Mutating a minibinder against ATG10

The starting design was a helical minibinder of 66 residues, modelled with its first two helices lying against a largely helical surface of the ubiquitin-like-conjugating enzyme ATG10 from Siluroidei, the catfishes. All structures and outcomes here are computed predictions, untested by experiment.

Target sequence: MMASGEESNISSYYLDEKAFHLCCKLFLQHSGVIRDGWSWAEVKGGEEGYIKKTAIMPGRFCSLLNHNADDKMSALTQADELDDEAAAACTVCESQVLMHYEYHVLYSFSHQVPILYFRASTLDGQPLSLDEVWINIHPNYRQRLLQGPWDTLTQQEHPLLGQPFFMLHPCHTEELMRPLIIMADAKKRKVNYIATWLSVVGPVVGLDVPLSYHTALTAPN

Starting binder sequence: SFFYILETLYNDFLESLGDDKEASEYAKIIADLIEYRTGIKTSVKEMRRILIGLSFEELVDYFFNN

Computed backbone of the complex, before any changes:
Amino acid sequence: MMASGEESNISSYYLDEKAFHLCCKLFLQHSGVIRDGWSWAEVKGGEEGYIKKTAIMPGRFCSLLNHNADDKMSALTQADELDDEAAAACTVCESQVLMHYEYHVLYSFSHQVPILYFRASTLDGQPLSLDEVWINIHPNYRQRLLQGPWDTLTQQEHPLLGQPFFMLHPCHTEELMRPLIIMADAKKRKVNYIATWLSVVGPVVGLDVPLSYHTALTAPN
Amino acid sequence: SFFYILETLYNDFLESLGDDKEASEYAKIIADLIEYRTGIKTSVKEMRRILIGLSFEELVDYFFNN
């Protein structure tokens, strides 16, 4: 234990800014190997920064809304098939409708966890409204985000850029992450907080984290 | 790779079956992750029953293919 045993303690409850930056550095090293598009972005001479990724992702512009396709009749009916098999088919159909997403991961001093900010536009640069973003969220996540006291999807000013971004609110992030980190430590399993966290929350907004982040990355130094 | 994390916890749960407290801790973590993704709330007792009774593939089908 080089500095003191305290580095392992901070990964359980409190992600301090130093630990955030170390996790980001390791995350970015792996991103560089697999070339999936993550980079470091700096503000004000490098004192503050975040990791970001820009991607073109399939988007859903279904004119059909809530027929409540609890229809597991997968192959049946037209756009009412929004279940998993139909969602895969709808995703394939909607992969013909591409949208530009930009994801930013920032550290929150007040919550001591990362926060996911993002913005989305059509390929010709037209920003999506909050309602248009909601159309693209999987129905299960939509119900949770709309109904629960949990996280909510809101439009917020980006803390470093001062521009409007969507934010997945972090209010239960620590509660969700703490047991994951504690149990991994109990199993002597090294984990990267950012890779683990993004694997849990990123899919809500279409962000995928390749498996190799978990098999190649270990705990920060 | 949410499902990688979930499967890791599922296997840890199975390894923990000799320790009732530890098994309940894994079941709670799994239940919370599933609730986060699906909105489906499951008590620890019910989750333990499900985890013992289903393979991982069956677990995923049960919660995520509805």

The binder's Ile5, Leu9, Ile29 and Leu33 covered a mostly hydrophobic patch around the target's Leu180, Met183, Thr196 and Val200. At one edge, binder Asp12, Glu15 and Glu22 paired with target Arg189 and Lys187. At another, binder Tyr36 and Arg37 met target Arg144 and Tyr141. Each step mutated the working design, meaning the best so far, and was judged against it.

The first step, L9Q in helix 1, was predicted to strengthen binding. Both leucine and glutamine rested against the target's Leu180, so the contacts did not explain the gain. Glutamine may suit a partly exposed site, offering methylene groups to the target and an amide to water. It was kept.

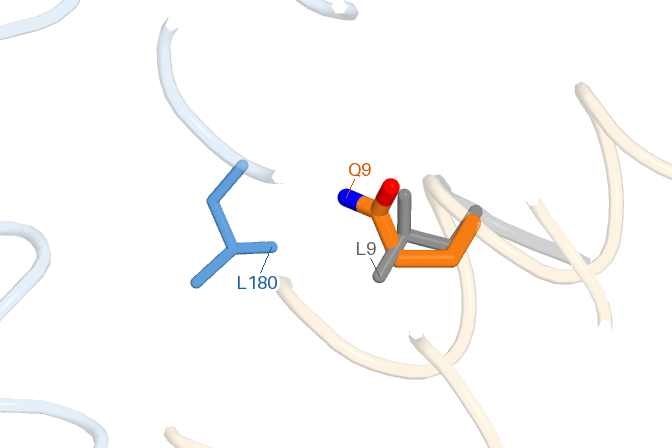
L9Q beside target Leu180, with the old side chain gray, the new one orange and the target blue. Throughout, dashed lines are the polar contacts of just the one model drawn; the text follows the consensus of the predictions, so the two can differ.

With I29S in helix 2, predicted affinity was higher. Isoleucine had touched the target's Pro179, Leu180 and Met183, whereas serine reached only Pro179. Binder Ile5 now met Leu180 and binder Lys28 paired with target Glu175, although Glu22 lost its salt bridge. A smaller side chain may have let the helices settle differently. Ser29 joined the working design.

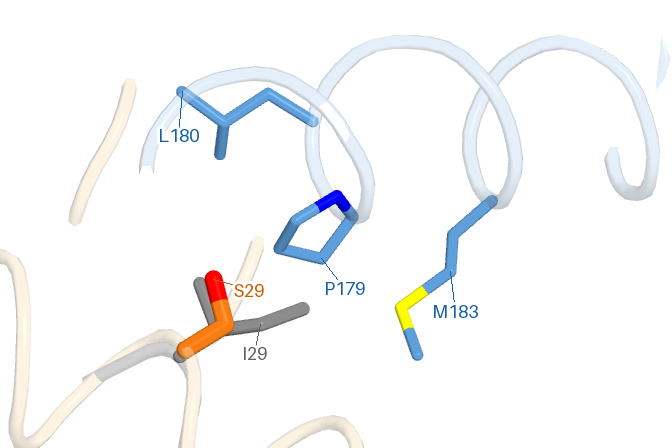
I29S with target Pro179, Leu180 and Met183.

N66Q, at the binder's C-terminus, left predicted affinity about the same. Neither amide had a lasting contact with the target, and the return of the salt bridge from binder Glu22 to target Lys187 brought no evident benefit. Asn66 stayed.

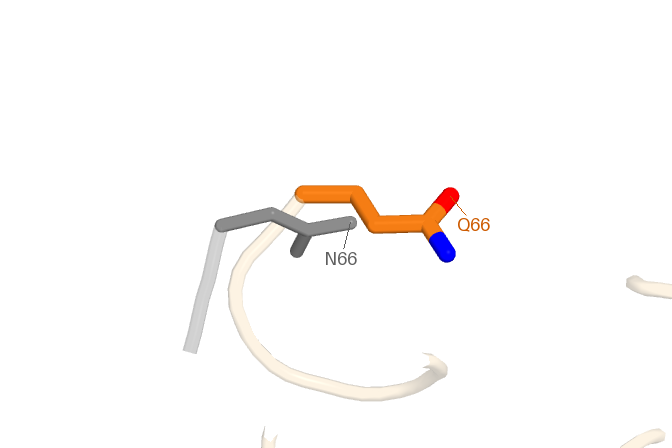
N66Q, with no target residue near enough to draw.

Next came E15Y in helix 1 with K28W and L33V in helix 2, together predicted to destabilize the complex greatly. The variant could not be placed reliably on the target. Aromatic rings had replaced the charges that paired with target Lys187 and Glu175, and the side chain facing Leu180 and Val200 had shrunk. No single mutation could be blamed, and all were dropped.

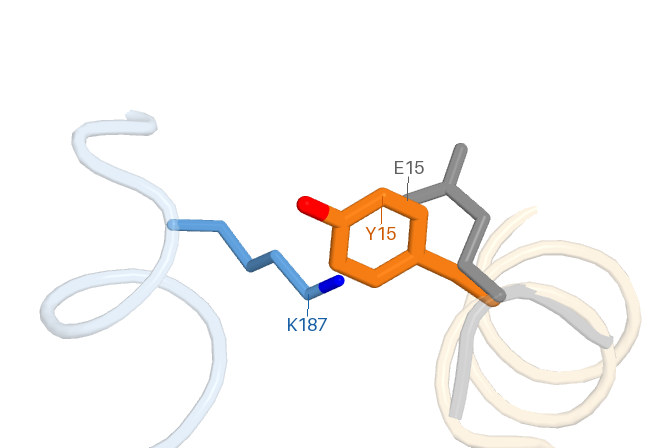
E15Y near target Lys187, with the variant laid onto the earlier pose.

F2V, in the N-terminal loop, was predicted to weaken binding. Phenylalanine had only grazed the target's Ser199 and Val200, and valine grazed Ser199 alone. Such a faint change in contacts offered little explanation. Phe2 remained.

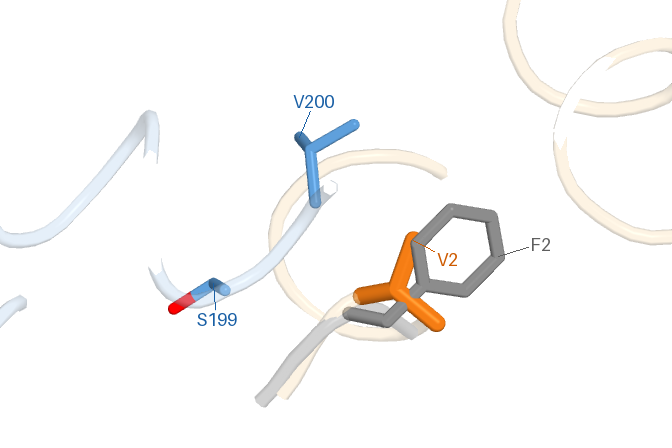
F2V with target Ser199 and Val200.

Predicted affinity hardly moved with I5V in helix 1. Valine, one carbon shorter, held on to target Leu180 but no longer reached Thr196, Ser199 or His214, while binder Glu22 regained its salt bridge. The site seemed to tolerate either branched hydrophobic residue, and the working design kept Ile5.

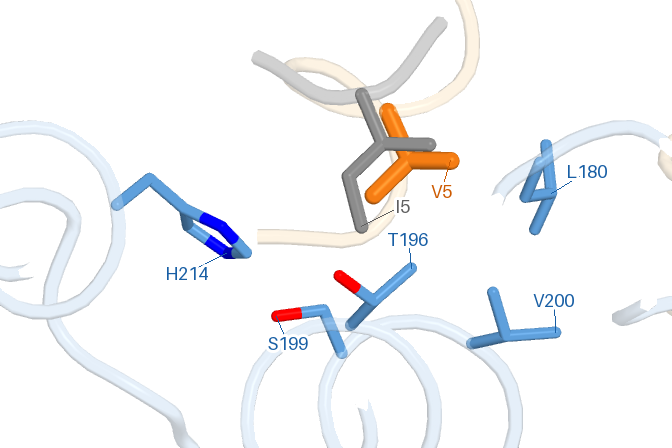
I5V among target Leu180, Thr196, Ser199, Val200 and His214.

Y26L in helix 2 also made no real difference to predicted binding. Leucine lay against the target's Met183 as tyrosine had. Binder Asp12 and Glu22 gained contact with that methionine, while binder Leu33 lost target Leu180. An aliphatic side chain could apparently stand in for the ring, but it was not adopted.

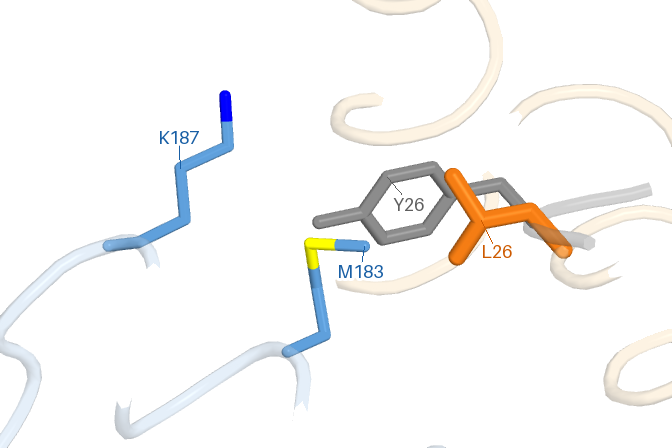
Y26L with target Met183 and Lys187.

K28L and R37M in helix 2, combined with G39N in the following loop, gave a far lower predicted affinity and no dependable binding position. Leucine could not replace Lys28's salt bridge to target Glu175, and methionine lacked the group with which Arg37 hydrogen-bonded to target Tyr141. Gly39, which brushed target Arg144, may also have helped the loop turn. The effects could not be separated, and the set was discarded.

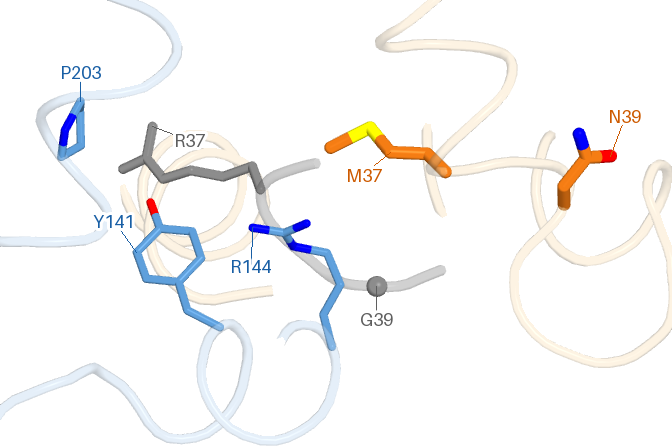
R37M and G39N near target Tyr141, Arg144 and Pro203, with the variant laid onto the earlier pose.

R37E on its own was predicted to weaken binding sharply, leaving the binder's placement uncertain. Arginine had lain against the target's Tyr141 and formed a hydrogen bond with it. Glutamate is shorter, oppositely charged and unable to donate hydrogen bonds, so reach, charge or donor ability probably mattered here. Arg37 was retained.

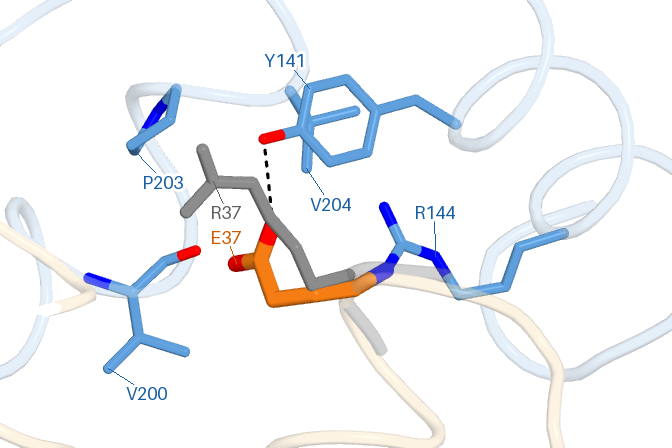
R37E near target Tyr141, Arg144, Val200, Pro203 and Val204, among which position 37 lies.

The predicted stability of the complex was essentially unchanged by Y36F in helix 2. Phenylalanine preserved the contacts with target Leu176, Val200, Val201 and Val204 and the backbone hydrogen bond to Arg144, against which it also leaned. This suggested that the hydrophobic pocket needed little from the hydroxyl. With no gain, Tyr36 stayed.

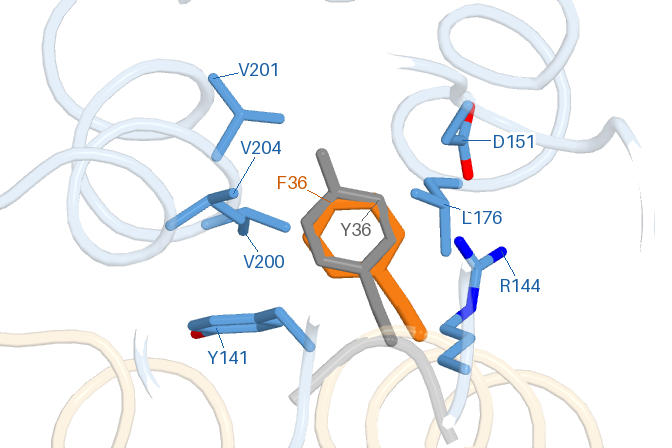
Y36F with target residues including Arg144, Leu176, Val200, Val201 and Val204.

F2T in the N-terminal loop, with K21H and L33V in helix 2, was predicted to stabilize the complex. Thr2 rested on the target's Pro203, His21 gave up the lysine's salt bridge to target Glu7, and Val33 kept Val200 but let go of Leu180. Binder Arg37 now hydrogen-bonded to the backbone of Val200, binder Ile5 reached that same valine, and Ser1 gained a backbone hydrogen bond to target Asp208. The salt bridge from binder Lys28 disappeared.

The fit around Val200 may have improved, though no one mutation could be credited. All three entered the working design, including L33V, which had fared badly in different company.

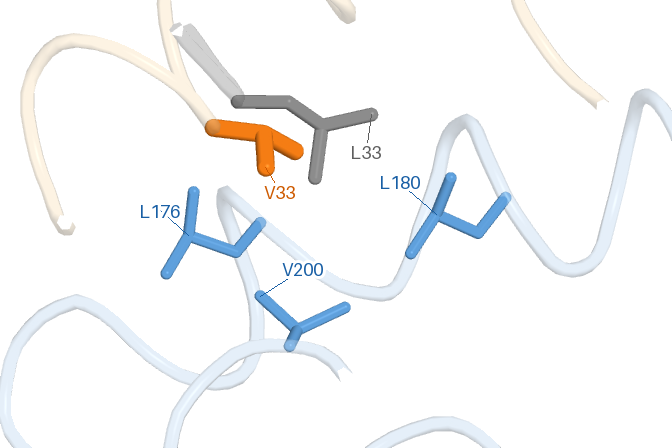
L33V with target Leu176, Leu180 and Val200.

Predicted affinity was much lower with F63M in helix 4. The backbone of Phe63 had hydrogen-bonded to the target's Tyr141, whereas Met63 made no persistent contact, and binder Ile5 lost target Thr196. Since methionine has the same backbone, the ring may have acted indirectly, holding this end of the binder in position. Phe63 was kept.

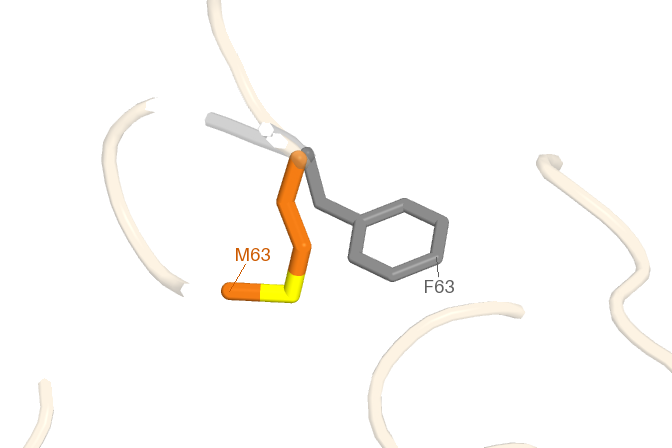
F63M, with no target residue close enough to show.

E35F and R37E in helix 2, together with N65Y in the tail, were predicted to destabilize the complex severely, and no trustworthy arrangement emerged. Phenylalanine could not reproduce Glu35's hydrogen bond to target Trp150, nor glutamate Arg37's bond to the Val200 backbone. Asn65 had only skimmed target Tyr141. R37E had been very damaging alone and might have sufficed, leaving the other two effects unknown. None was carried forward.

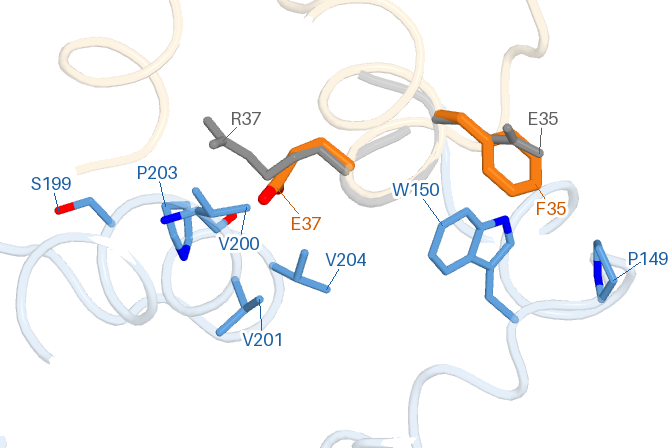
R37E and E35F near target residues including Trp150, Val200 and Pro203, with the variant laid onto the earlier pose.

Y26F in helix 2 was predicted to weaken binding substantially. The ring still touched target Met183, but binder Arg37 lost its bond to Val200 and binder Phe64 its packing against Tyr141. Leucine also lacks a hydroxyl and had been tolerated in an earlier working design, so that absence alone was a poor explanation. The local contacts left the cause unclear, and Tyr26 remained.

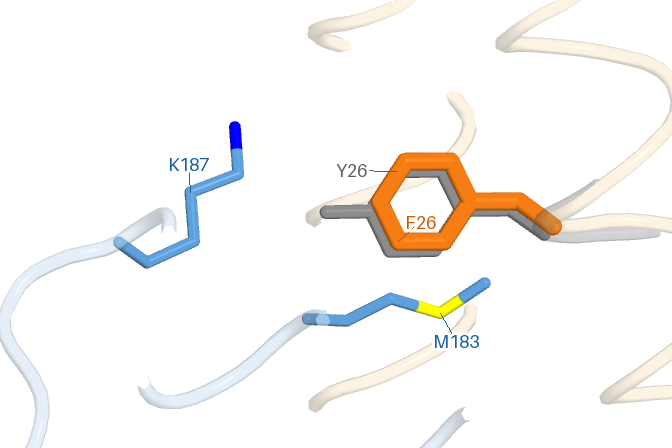
Y26F with target Met183 and Lys187.

V33I in helix 2 neither raised nor lowered predicted affinity appreciably. Valine had sat against the target's Val200, while isoleucine made only glancing contact with Leu176 and Leu180. The extra carbon appeared to offer no better fit, so Val33 stayed.

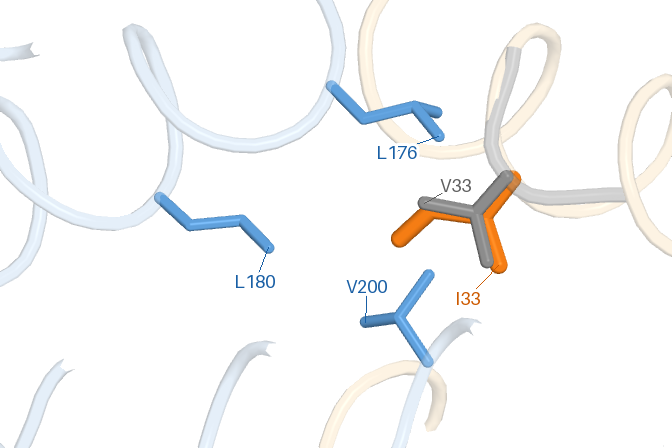
V33I with target Leu176, Leu180 and Val200.

Q9F in helix 1, E35I in helix 2 and I40F in the following loop together gave a much lower predicted affinity. Phe9 reached target Met183 as well as Leu180, but Ile35 lost the glutamate's hydrogen bond and packing with target Trp150, and Phe40 only brushed Arg144, where isoleucine had rested. The binder shifted, pulling its Ile5 off Leu180 and Ser199 and its Ser29 off Pro179. Added bulk, the lost hydrogen bond or both may have been responsible. The set was dropped.

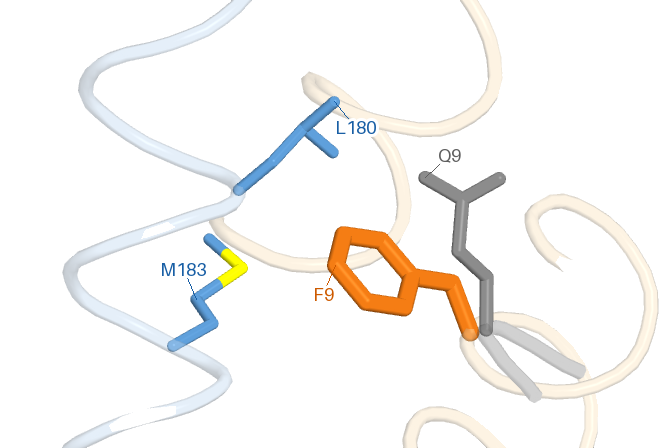
Q9F with target Leu180 and Met183.

The best design overall carried F2T, L9Q, K21H, I29S and L33V. Its interface was modelled with confidence, and its predicted affinity was far higher than that of the starting design.

Final binder sequence: STFYILETQYNDFLESLGDDHEASEYAKSIADVIEYRTGIKTSVKEMRRILIGLSFEELVDYFFNN

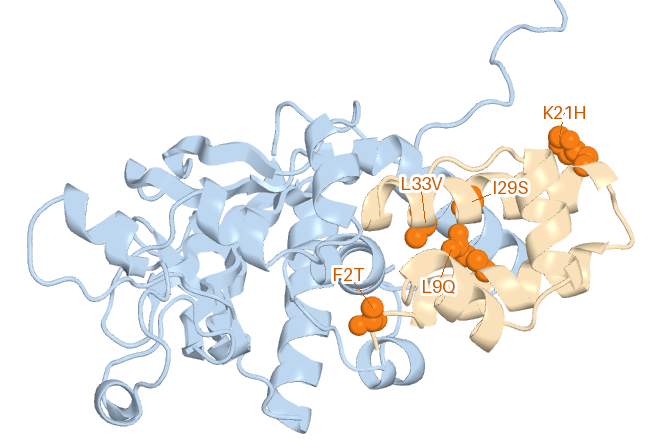
The final complex, with the target pale blue, the binder pale orange and the side chains that differ from the start as orange spheres.

Against this target, the predictions favored modest side chains over the patch formed by Pro179, Leu180, Met183 and Val200. On the binder, that meant isoleucine or valine at position 5, glutamine at 9, serine at 29 and valine or isoleucine at 33, with tyrosine or, in one background, leucine at 26. Position 36 suited an aromatic ring, tyrosine or phenylalanine, against the target's Leu176, Val201 and Val204.

Around that core, the predictions favored a long hydrogen-bond donor, arginine, at binder position 37, and phenylalanine at 63, whose backbone met target Tyr141. The best design also kept binder Glu35 at target Trp150, and binder Asp12 and Glu15 at target Arg189 and Lys187, though none was tested alone. The single mutations to avoid were R37E, F63M, Y26F and, less severely, F2V. Combinations that traded charged rim residues for hydrophobic ones were also consistently predicted to weaken binding.